# Fitting a minibinder to shikimate kinase

A site that mixes charged groups, exposed backbone and greasy patches poses an awkward chemical problem. A binder has to cover the nonpolar surface while finding partners for the polar groups it takes away from water. Our site was on shikimate kinase from Cytophagales, and our binder was a helical protein of 82 residues.

The target sequence: MKNIILVGMMSSGKTTLGKKLARALNYQFVDLDKLIEKDQGMEISSIFAQRGEAYFREVESRILKETASQKGIVLASGGGTPCFFDNMEVIKAMGISIFLDVPAGDLARRIENHGKDDRPILSGTTSLVDTLQARITDRLPYYTQADFTLKGEIDVSHLLEVLTPLL

The starting binder: MEEFKRLLEKLERSYEEIEELKKENPDMTLESFIDFLEVLDNLREELEELFEEMSEELKDRFRRVMRKFFDLFDEFVKREQQ

Structure prediction before any mutation:
């Protein structure tokens, strides 16, 4: 049973798609952030706030590598996970990797809508788009190493047809 | 219900943490703030999956904490433009 690993920017839908895939395949859904929380005995935000990014990235890489021996999982990685250390090589070796490729403008609109507020939200929407685009540009060399790239709205049934012969 | 409330309390605590971090690091950049938001992305996504089934009171709490994050984002953007 090969694993499935989802990579992509924040708000690309890794958790939602990952849970749907795991349910359809009778696989375990695994959230890397929750594994990190369990290891550290701290909430993910507290690790980042109190110990800093460098520490978080070292723990993230170690936990990813410890997870690599599992089988029959759908793993949702963090947005930055593939871009540090040899993590993308670990991801590619774990199983079938899938990059959820969502354009910066679409990500910004999703982030704006996360508030569930019908009032105008952001005066800085162009800056958000620019920030997200810069991150995508920097991360694209890692994300594009994935076995598959998904663009646009995903038909889970079609994705399963493509994936099932490879598992 | 219980899961949404538990997750929402985590998000509310995370807002308090970033406010404290900002006080302790006056030179924090927009980039660092976005890094912090990124580690919260899975939590936010889980809350959104459950959102429509919640009471209006819990929905309003979620809207308020998200508004706080958005207001903080706008603050960082304005600082970067100075």
């Amino acid at each position: 049973m090969k694993n499935i690993i989802l990579v992509g920017m924040m708000s690309s839908g890794k958790t939602t798609l990952g849970k749907k895939l795991a349910r359809a395949l009778n696989y375990q859904f695994v959230d890397l952030d929750k594994l990190i929380e369990k290891d550290q005995g701290m909430e993910i935000s507290s690790i980042f706030a109190q110990r800093g990014e460098a520490y978080f990235r070292e723990v993230e890489s170690r936990i990813l590598k410890e997870t690599a021996s599992q089988k029959g999982i759908v793993l949702a990685s963090g947005g930055g996970t593939p871009c540090f250390f040899d993590n993308m090589e670990v991801i590619k070796a774990m199983g079938i990797s899938i990059f959820l490729d969502v354009p910066a403008g679409d990500l910004a609109r999703r982030i704006e809508n996360h508030g569930k507020d019908d009032r105008p939200i952001l005066s800085g929407t162009t800056s958000l788009v620019d920030t997200l685009q810069a991150r995508i540009t920097d991360r694209l060399p890692y994300y594009t190493q994935a076995d598959f790239t998904l663009k646009g709205e995903i038909d889970v049934s079609h994705l399963l047809e493509v994936l099932t012969p490879l598992l | 219900m219980e899961e949404f409330k538990r997750l929402l309390e985590k998000l509310e605590r995370s807002y308090e943490e970033i406010e404290e971090l900002k006080k302790e690091n006056p030179d924090m950049t927009l980039e660092s703030f976005i890094d912090f938001l990124e580690v919260l992305d899975n939590l936010r996504e889980e809350l959104e999956e459950l959102f429509e089934e919640m009471s209006e009171e819990l929905k309003d709490r979620f809207r308020r904490v998200m508004r706080k994050f958005f207001d903080l984002f706008d603050e960082f953007v304005k600082r970067e433009q100075q």

Nothing was measured in a lab; every structure and outcome came from computation. Each design was compared with the parent sequence, meaning the best one up to that point. Edits always refer to the binder, and the residues they touch belong to the target.

## Helix 2 and the flanking helices

We began with F36W and F51W in helix 2. F36 had rested against target S45 and F48, and F51 against K116. With these edits, the binder was predicted to grip the target less well. W36 kept its neighbors and added a backbone hydrogen bond, while W51 shifted to H114 and D117. Contacts in helix 1 slipped, so perhaps the larger rings disturbed the fit.

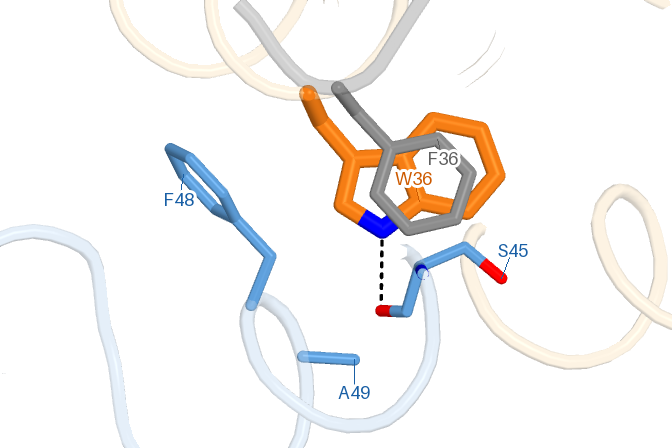
F36W beside target S45, F48 and A49, with the old side chain gray, the new one orange and target residues blue. Here and below, any dashes link polar atoms that lie close in one sampled model; the discussion ignores those that don't recur across predictions.

Next came F36R and E38L. Near F36, E38 had touched target M10 and G79 and formed salt bridges with R135 and R139. This variant was expected to bind far more weakly than the parent sequence, and it could not be placed reliably on the target. Losing either the aromatic packing or the charge pairing could have been responsible.

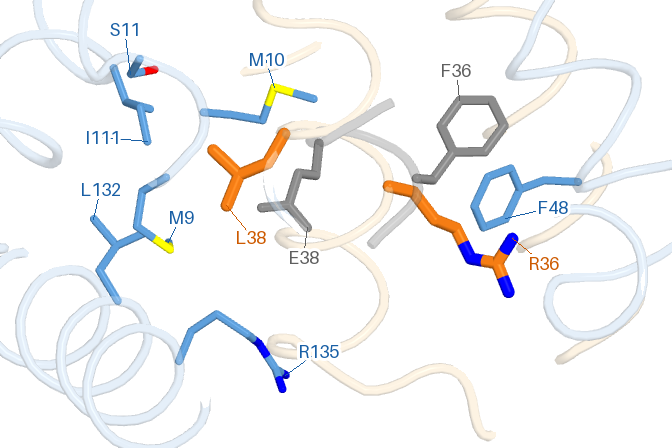
E38L and F36R, with target residues including M10, F48 and R135.

R13I and R67E changed helices 1 and 3. R13 had paired with target E43, and R67 with D117 and the backbone of I121. Here the story was about the same predicted binding. I13 made no lasting contact and E67 only grazed H114. Binder K10 picked up a salt bridge to E43, possibly compensating, but neither arginine seemed essential.

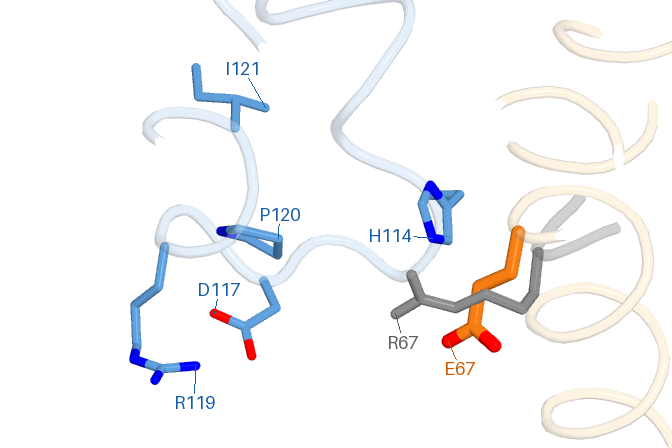
R67E near target H114, D117, R119 and I121.

F70L and F73Y both sat in helix 3. F70 had lain across target I111, E112, G115, I121 and L122, and F73 against L122 and L128. On a quick look, the pair seemed to help predicted binding, and it became the parent sequence. L70 touched only E112, while Y73 hydrogen-bonded to S127, T131 and the backbone of S127 and L128. Tyrosine's hydroxyl plausibly suited this polar edge, though the edits were not tested separately.

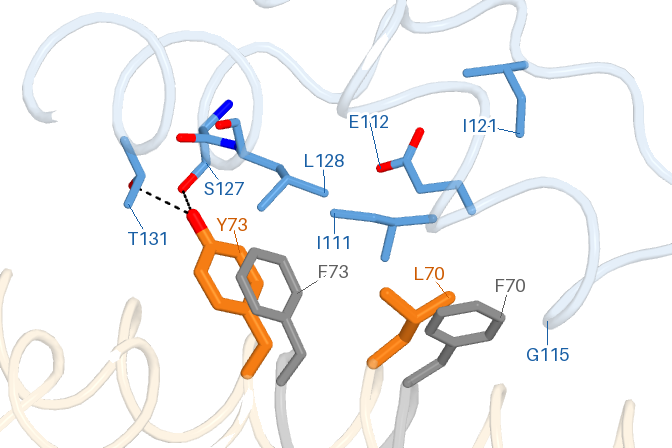
F73Y and F70L, with target residues including E112, S127, L128 and T131.

## The surface around target F48 and R135

F36D and E38Q returned to the ring on target F48 and the acid between R135 and R139. What followed was a large impairment of predicted binding, with no trustworthy placement. Glutamine kept roughly the shape of glutamate but lacked its charge, and aspartate put a charge on a nonpolar patch. Either could have been costly.

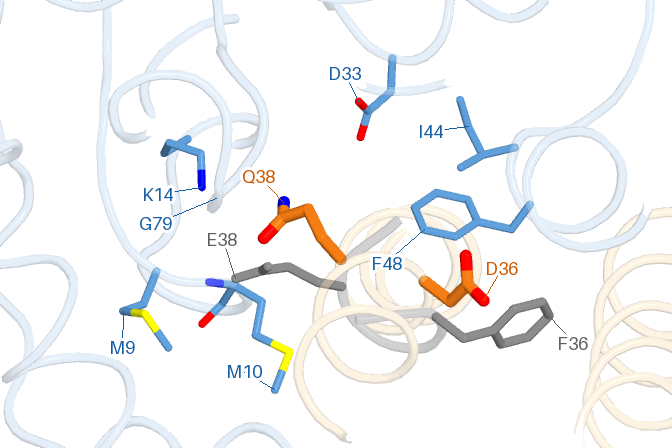
E38Q and F36D, with target residues including M10, I44, F48 and G79.

Then came D35M and L70Y. D35 had touched target F48 and paired with R135, while sitting near the like-charged E53; L70 had touched E112. The modelled interface came out worse than that of the parent sequence. M35 lay against F48 and E53 but lost the link to R135. Y70 gained backbone hydrogen bonds along the target's I111 to G115 stretch, while binder Y73 lost its bonds to S127. The new contacts apparently did not repay the losses.

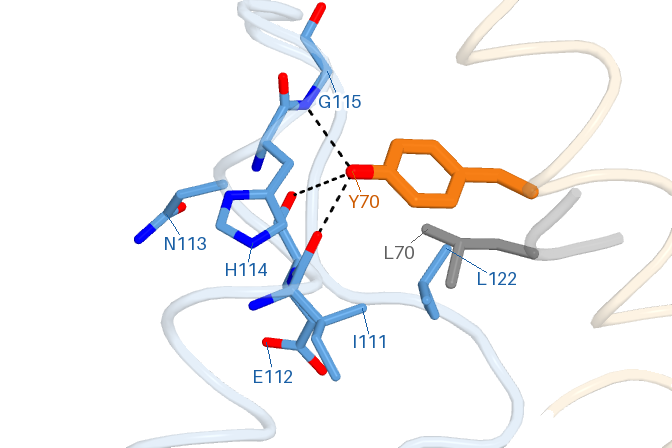
L70Y beside target I111, E112, H114, G115 and L122.

K10R and D35S altered that same aspartate and a helix 1 lysine that had paired with target E37 and touched E43. With these edits, the predicted grip was about the same, so the parent sequence stood. R10 paired with both glutamates, and S35 hydrogen-bonded to E53 and R135. A small polar group seemed an adequate substitute for the acid.

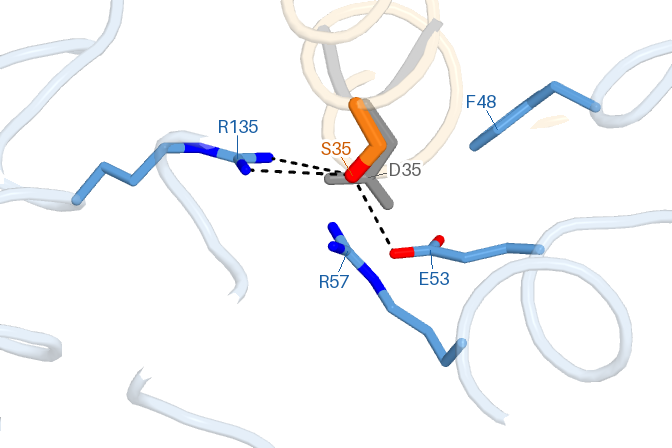
D35S among target F48, E53, R57 and R135.

## The charged positions along helix 2

E31S and E46S replaced acids that had formed salt bridges with target R135 and K34, respectively. This variant was expected to bind more weakly. S31 still hydrogen-bonded to R135, but S46 only brushed T15 and K19. Giving up the charge pairs probably outweighed relieving the repulsion between binder E46 and target D31.

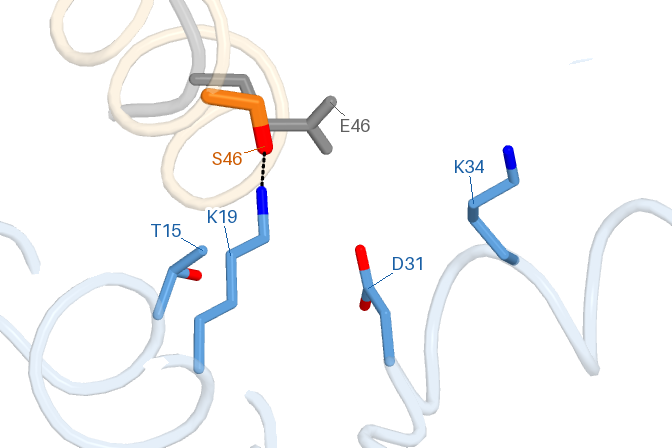
E46S near target T15, K19, D31 and K34.

K10H and D35V revisited the lysine at target E37 and the aspartate at R135. The upshot was worse predicted binding. H10 touched only E43, and V35 lay against F48 and E53. Both salt bridges were gone, and valine, like methionine earlier, offered R135 no polar partner, which may have mattered.

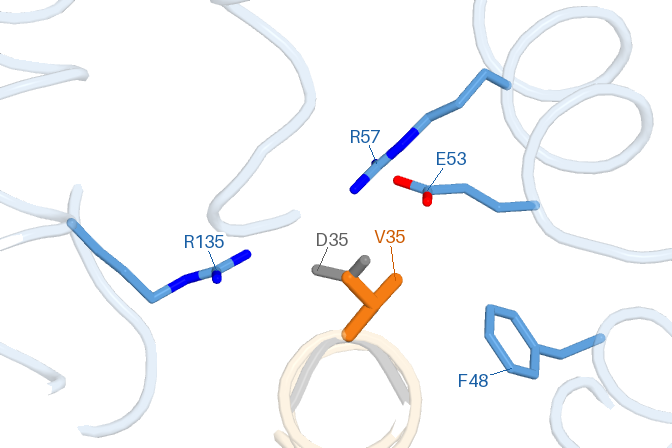
D35V among target F48, E53, R57 and R135.

E46Q and F62T changed the partner of target K34 and a helix 3 ring resting on H114. Together they seemed to hurt predicted binding. Both new side chains made only glancing contacts. As with serine at position 46, the K34 salt bridge vanished, hinting that the charge was useful, although the lost ring was another candidate.

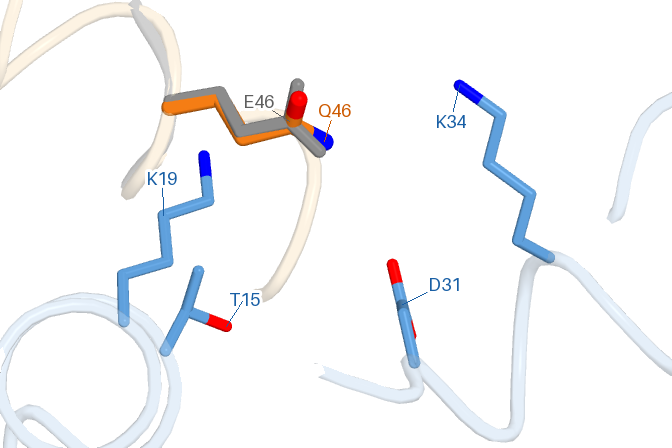
E46Q near target T15, K19, D31 and K34.

K10A and E38N removed the charges facing target E37 and the R135–R139 pair. The computed consequence was severe impairment, with no dependable binding position. Every design that replaced E38 had now failed this way. That pointed to the glutamate as an anchor, though another edit had always accompanied its loss.

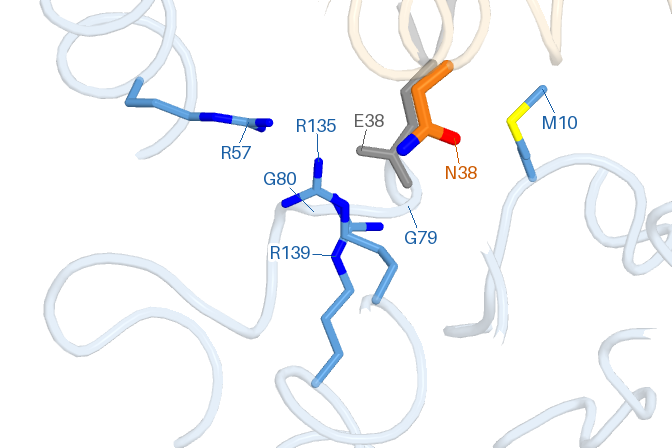
E38N with target M10, R57, G79, G80, R135 and R139.

E31F and S32A sat side by side. E31 had held target R135 through both backbone and side chain, while S32 had hardly reached F48. The predicted interface was far worse than that of the parent sequence. F31 lay against T131, A134 and R135, and A32 made no stable contact. Binder E38 also lost its salt bridge to R135, suggesting that the ring had upset the network around that arginine.

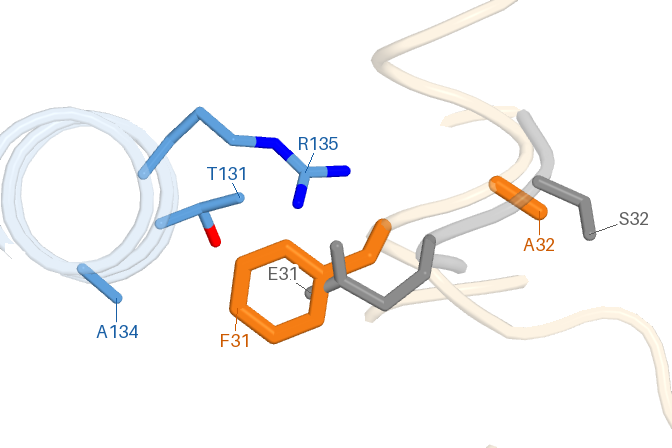
E31F and S32A near target T131, A134 and R135.

E31D and L37F changed that same partner of R135 and a leucine that had only skimmed target M10. With this pair, the binder was predicted to grip better, and both edits were carried forward. D31 preserved the links to R135, while F37 settled against M10 and I111. The added nonpolar packing was a likely explanation, although the shorter acid may have contributed.

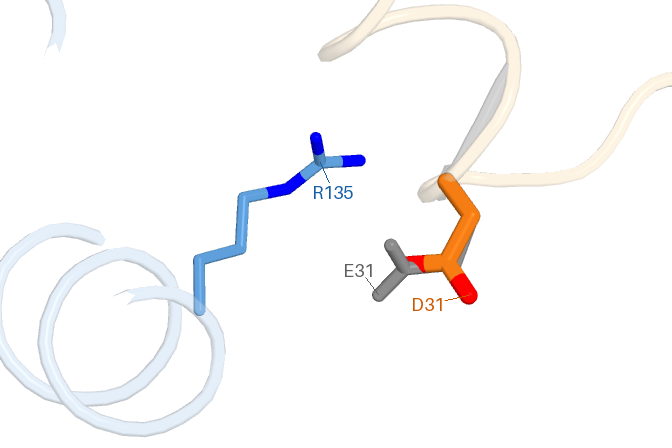
E31D beside target R135.

## Contacts from helices 1 and 3

E17L, in helix 1, came with D35S. E17 had hydrogen-bonded to target S45 and S46, and D35 still sat between R135 and E53. This variant was expected to bind more strongly, and it became the parent sequence. L17 nestled against S45 and A49, while S35 kept a hydrogen bond to R135 without the repulsion from E53. Because D35S with K10R had made little difference, leucine's packing was a tempting explanation, but it was never isolated.

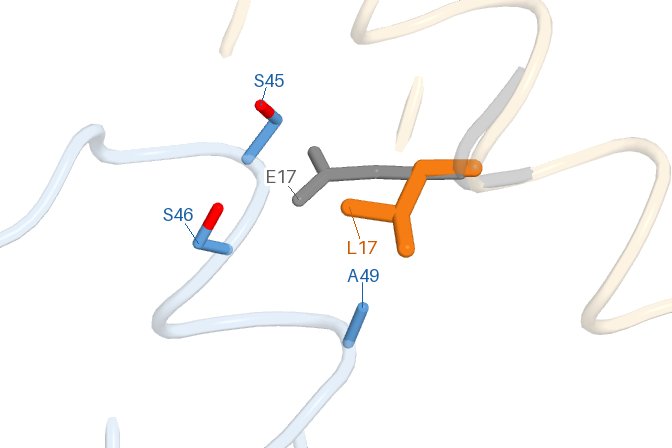
E17L beside target S45, S46 and A49.

R63H and V77A changed helix 3, where R63 had rested on target H114 and V77 had scarcely reached S127. This time, predicted binding was about the same, and the edits were not kept. H63 still touched H114, and A77 had no persistent partner. Both positions were probably peripheral.

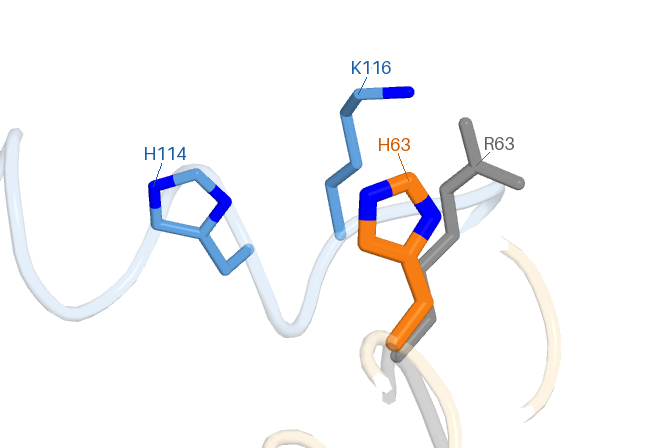
R63H near target H114 and K116.

## What this target wants

The best design carried E17L, E31D, D35S, L37F, F70L and F73Y. It was predicted to bind far better than the start, with a confidently modelled interface.

The final binder: MEEFKRLLEKLERSYELIEELKKENPDMTLDSFISFFEVLDNLREELEELFEEMSEELKDRFRRVMRKFLDLYDEFVKREQQ

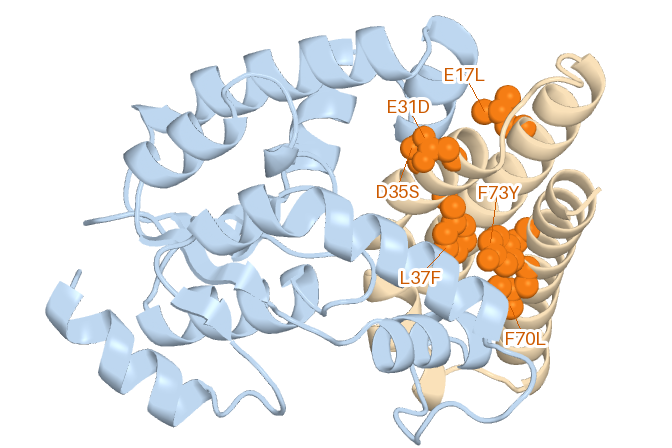
The final complex, with the target pale blue, the binder pale orange and side chains that differ from the start as orange spheres.

The predictions favored a helix 2 that met the target's positive charges with acids: binder E38 at R135 and R139, D31 at R135, and E46 at K34. At position 35, a small polar residue served. Around these, they favored phenylalanine at 36 against target F48, and at 37 against M10 and I111. On the flanks, they favored leucine at 17 against A49, and leucine at 70 together with a tyrosine at 73 that could hydrogen-bond to T131 and nearby backbone.

Since edits came in pairs, these preferences remain inferences. The predictions argued against replacing E38 or F36, removing the charge at 31 or 46, putting a nonpolar residue at 35, and assuming that a bigger ring with more contacts would make a better binder.